Q: The target is the protein with UniProt accession Q9W197.

Target sequence: RLRLQDIPALTQDHCRMRDPAEVERIINEFVIGGPERMQIVSDFDYTITKQRTEDGGAVPSSFGIFNACQSLPENFKAETDKLYHKYRPIEIDPHMPIAEKVQYMIEWWTKSGELTSGFPFDQSEIDQIASKYTHALRDRTHEFFADLQRLGIPTLVFSAGLGNSVVSVLRQANVLHPNVKVVSNFLQFRDGLLDGFQQPMIHTFNKNETVLNETSEYYDLVHTRDHIIVMGDSIGDADMASGVPASSHIMKIGFLFDHVEANMKKYMDTFDIVLVDDQTMDVPRTLLSLIEKQHKLNLE

Starting nanobody, numbered sequentially: EVQLVESGGGLVQPGGSLRLSCAASGFTISSNYYIGWVRRAPGKGEELVAYIYPSGGSTYYADSVKGRFTISADISKNTAYLQMNSLRVEDTAVYYCARGYPSHYRSWGFDYWGQGTLVTVSS

A: Every structure and binding outcome discussed here is computed, not measured.

Q: In which direction do the binder mutations H to K at position 104 and R to Y at position 106 push binding?

A: Downward, in the prediction, so the starting design remains the running best. In CDR3, H104 grazes target K181, whereas K104 rests against target V183. R106 skims target T215, E217 and L221, whereas Y106 hydrogen-bonds through its backbone to target K181. These contacts don't explain the decline.

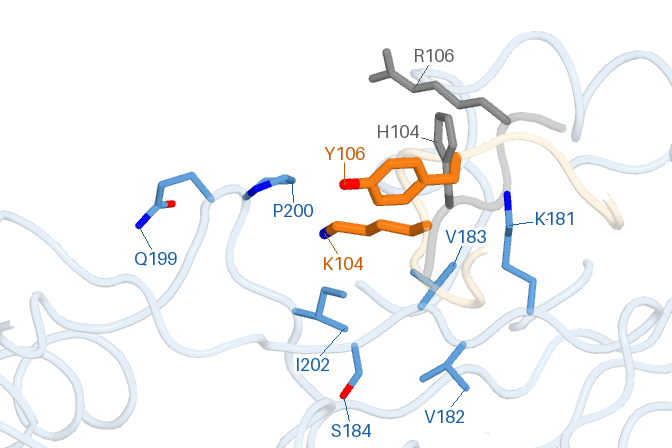
H to K at position 104 and R to Y at position 106, with old side chains gray, new ones orange and target residues, including K181 and V183, blue. The close-ups each come from a single predicted structure, whose polar contacts are dashed; some don't hold up in repeat predictions, and the text doesn't count them.

Q: Are S to R at position 31, Y to S at position 101 and R to Y at position 106 tolerated without loss of affinity?

A: Probably not: predicted affinity appears to fall, and they are dropped. Position 31 makes no stable contact either way, and position 101 keeps its backbone bond to target K181. Y106 loses arginine's light contacts and the binder shifts on the target, making blame hard to assign.

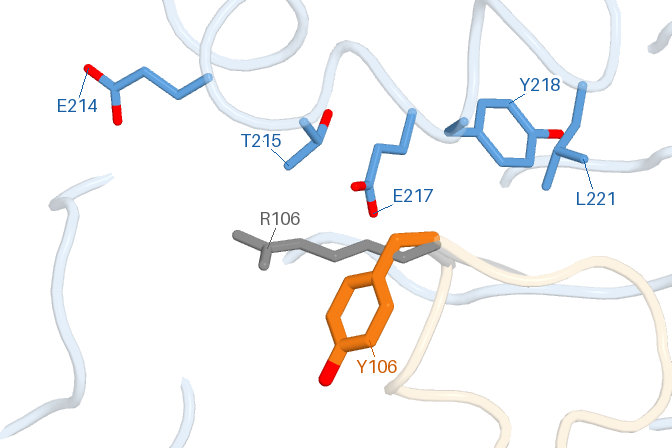
R to Y at position 106, with target T215, E217 and L221.

Q: Suppose we introduce S to E at position 55, S to N at position 58, Y to S at position 101 and S to V at position 103. What happens?

A: Predicted binding increases greatly, making this the running best. In CDR2, S58 hydrogen-bonds to target N174. The longer N58 amide keeps that partner, lies against target R171 and bonds to its side chain and backbone. V103 meets target F186 as serine does, but a nonpolar group plausibly suits that ring better. Position 55 still lacks a steady partner, and S101 retains the backbone bond.

Elsewhere, binder Y34 gains a bond to the backbone of target P178, while binder N32 loses its bond to R171. No single mutation can take the credit.

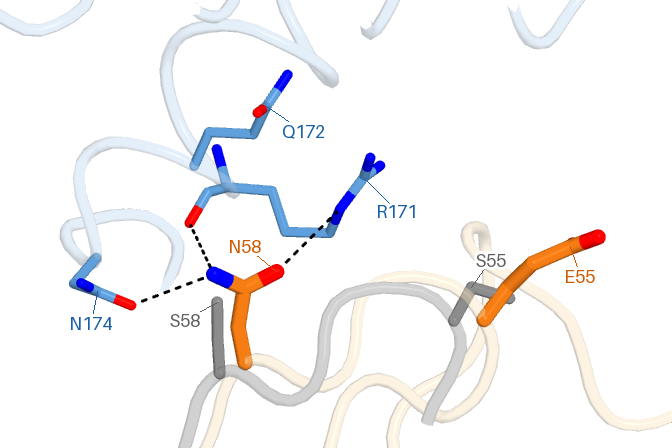
S to N at position 58 and S to E at position 55, with target R171, Q172 and N174.

Q: Does R to K at position 106 cost us anything?

A: No, modelled binding holds, but without a gain R106 stays. Both positively charged side chains brush target L221, and lysine also brushes E217, suggesting a peripheral role that either can fill.

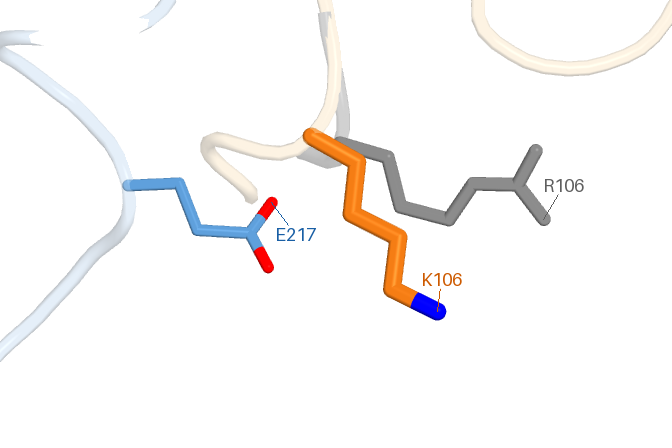
R to K at position 106, with target E217.

Q: Tell me whether the mutant with I to F at position 29 and E to S at position 55 gains or loses affinity.

A: Neither; predicted affinity is about the same, and the running best stands. Neither position steadily touches the target before or after. This suggests that E55 contributes little to the earlier gain.

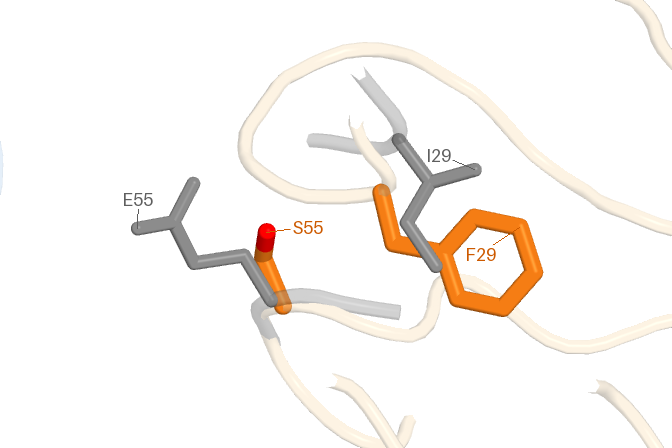
I to F at position 29 and E to S at position 55, with no target residue close enough to draw.

Q: Which way does S to Q at position 101 push binding?

A: Downward, as computed, so S101 stays. The backbone bond to target K181 survives, but binder Y34 and N58 lose their bonds to the backbones of target P178 and R171. Glutamine may therefore disturb the fit indirectly.

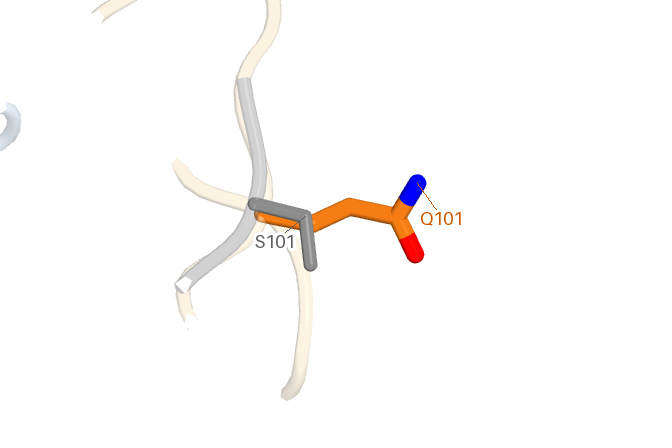
S to Q at position 101, with no target residue close enough to draw.

Q: Can the binder tolerate S to P at position 31, Y to W at position 105 and W to F at position 108?

A: Yes, and predicted affinity even improves slightly, giving a new running best. P31 grazes target R171, where serine has no steady contact. W105 keeps tyrosine's contacts with target K181 and L221 and adds S216 and Y218, plausibly through its broader ring. F108 retains target P154, N179 and K181 and adds T155, Y218, L221 and V222, a largely nonpolar patch suited to an aromatic group. However, W108 reaches those too in the starting design, so phenylalanine may not be the cause.

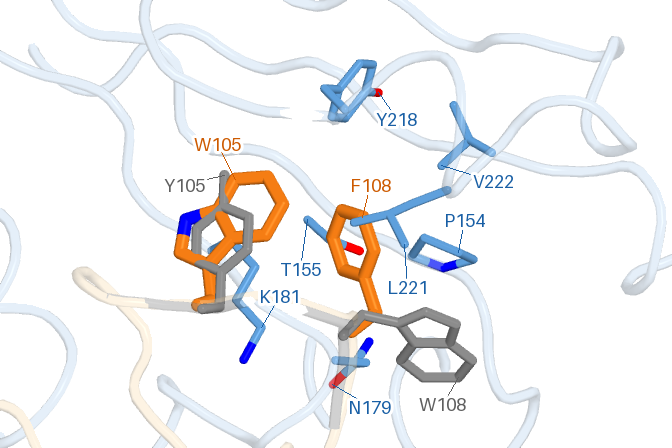
W to F at position 108 and Y to W at position 105, with target P154, K181, Y218 and L221.

Q: What happens with N to Y at position 32, G to S at position 56 and F to W at position 108?

A: Predicted binding stays put, as does the running best. N32 only grazes target V167, while Y32 lies against V167 and F186 and hydrogen-bonds to N164. S56 adds a bond to target R171 that glycine lacks, and W108 extends phenylalanine's patch to target L156. The added contacts bring no clear benefit.

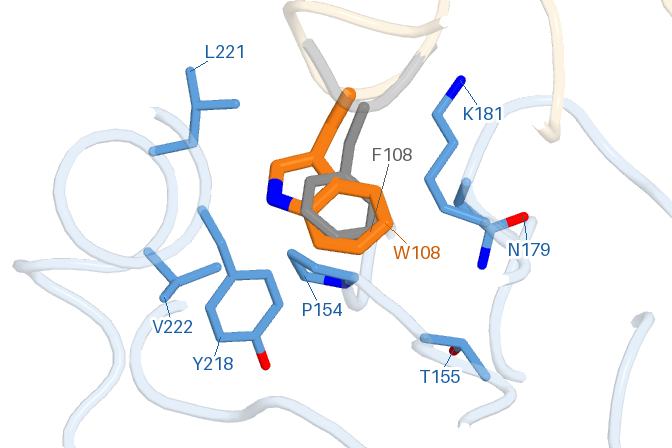
F to W at position 108, with target P154, Y218 and V222.

Q: Do N to Q at position 58 and F to W at position 108 cost any binding?

A: No, binding is expected to hold, though the pair isn't adopted. Q58 still touches and hydrogen-bonds to target R171, but lacks asparagine's bonds to that residue's backbone and to target N174. W108 again adds target L156, so losses and gains may offset each other.

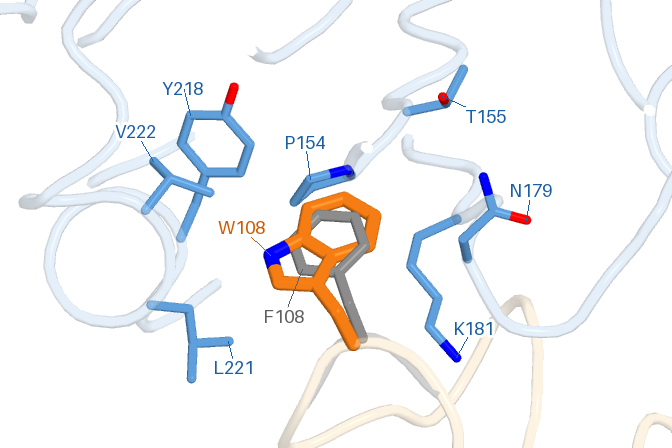
F to W at position 108, with target T155, K181 and L221.

Q: Does the mutant with N to Y at position 32 and F to W at position 108 gain or lose affinity?

A: Neither, by prediction, so the running best is unchanged. Y32 again bonds to target N164 and sits more firmly against V167. W108 covers the same patch as phenylalanine and adds a hydrogen bond to the backbone of target N179. The contacts leave the lack of improvement unexplained.

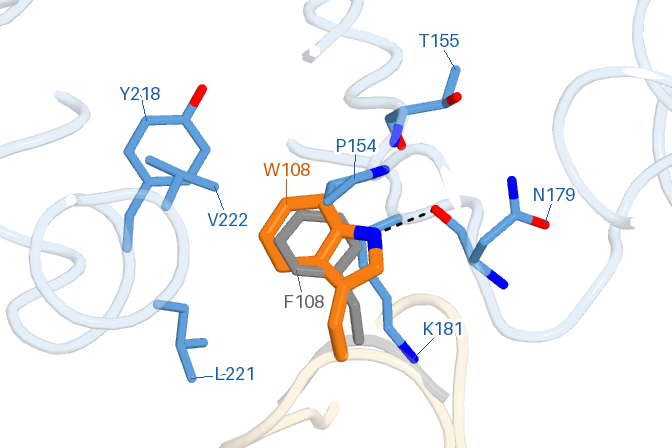
F to W at position 108, with target N179, K181 and Y218.

Q: Where do Y to W at position 60, R to K at position 99 and F to W at position 108 push binding?

A: Nowhere; modelled binding stays level, and this mutant is set aside. W60 trades tyrosine's faint touch on target H177 for packing against Q149. Position 99 has no lasting contact either way. W108 adds target L156, while binder N58 loses its bond to target N174.

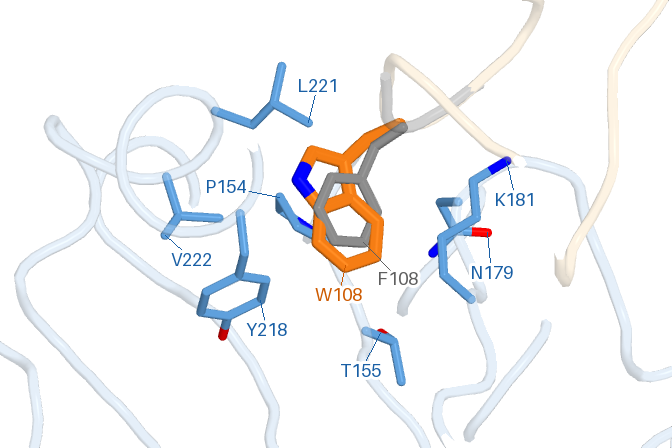
F to W at position 108, with target P154, T155 and V222.

Q: Are G to S at position 56 and F to W at position 108 tolerated?

A: Yes, with predicted affinity essentially unchanged, so the running best stands. Serine supplies a hydroxyl that glycine lacks and again bonds to target R171, while W108 reaches target L156. The new bond may merely replace one with water.

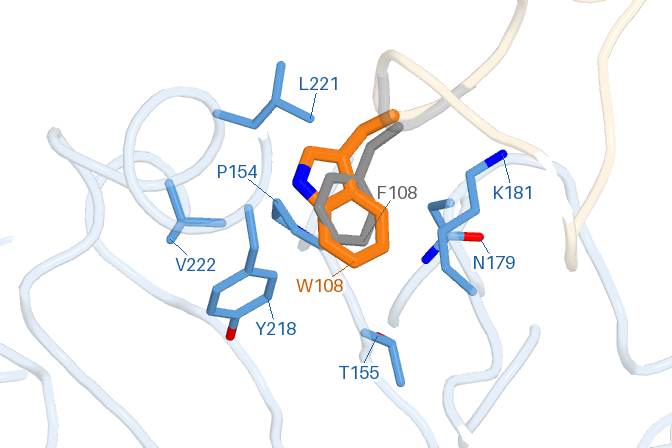
F to W at position 108, with target Y218, L221 and V222.

Q: What if we combine N to Q at position 58, Y to W at position 60, R to K at position 106 and F to W at position 108?

A: Predicted binding increases slightly, and this becomes the running best. Q58 gives up the bonds to target N174 and the R171 backbone, but bonds to the R171 side chain and extends its packing to Q172. W60 leaves target H177 to lie against Q149 and hydrogen-bond with it, as an indole ring can. K106 adds a light touch on target E217, and W108 adds target L156. Each mutation also appears in an earlier neutral mutant, so the benefit may depend on the combination.

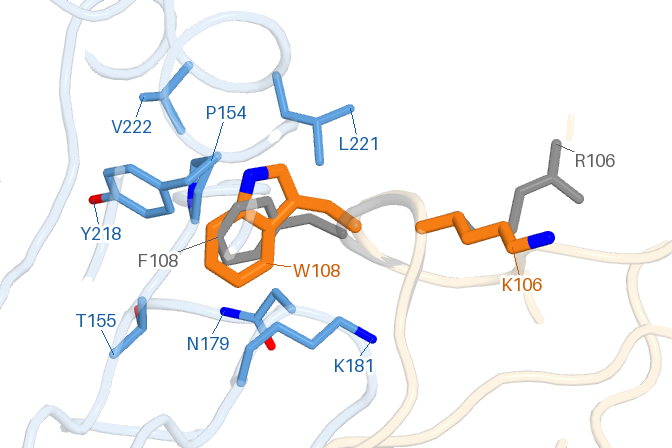
F to W at position 108 and R to K at position 106, with target K181, Y218 and L221.

Q: Is there a cost to V to M at position 103, K to G at position 106 and G to W at position 109?

A: Yes, predicted binding weakens, and none is kept. M103 meets target F186 as valine does, and G106 loses a faint contact with target L221. G109 makes backbone hydrogen bonds to target P178 and K181; W109 loses both and instead presses against target P154, P178 and N179. Its bulk may hold the binder's backbone away, though this mutant doesn't isolate that effect.

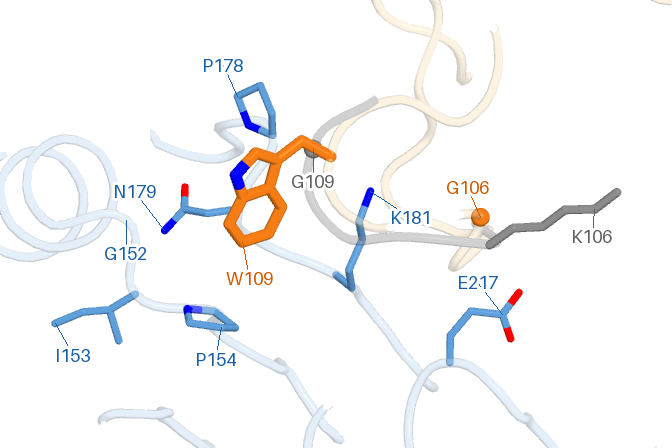
G to W at position 109 and K to G at position 106, with target P154, P178, K181 and E217.

Q: Which design is best overall?

A: The one carrying P31, E55, Q58, W60, S101, V103, W105 and K106, with W108 restored. It is predicted to bind far better than the start, with a confidently modelled interface.

Final sequence: EVQLVESGGGLVQPGGSLRLSCAASGFTISPNYYIGWVRRAPGKGEELVAYIYPEGGQTWYADSVKGRFTISADISKNTAYLQMNSLRVEDTAVYYCARGSPVHWKSWGFDYWGQGTLVTVSS

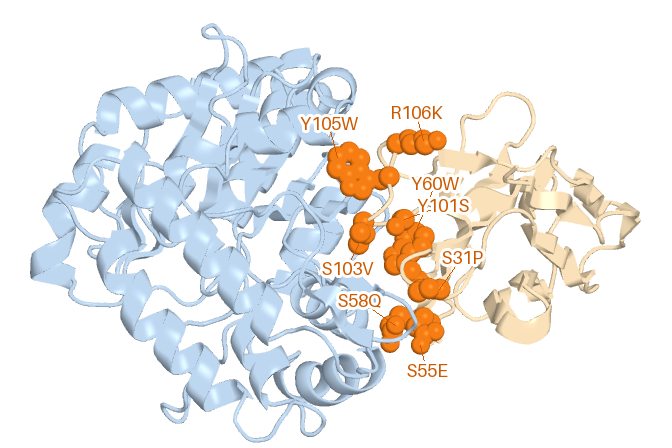
The final complex, with the target pale blue, the binder pale orange and side chains that differ from the start as orange spheres.

Q: What does this target want from a binder?

A: The predictions favor a CDR3 whose backbone, at positions 101, 102 and 109, hydrogen-bonds to target K181, V182 and P178. Around it, they favor aromatics at binder positions 105 and 108 against target K181, Y218 and L221, with either F or W serving at 108. Valine at 103 appears to suit target F186.

Binder aromatics Y34, Y51, Y53 and F110, never varied here, cover target L176 to P178. The better designs also place an amide at position 58 against target R171, and the best sets W60 against target Q149.

The predictions argue against glutamine in place of S101 and, less directly, against tyrosine at 106 or bulk at 109. Extra contacts from binder positions 32 and 56 bring no clear predicted gain in the combinations tried.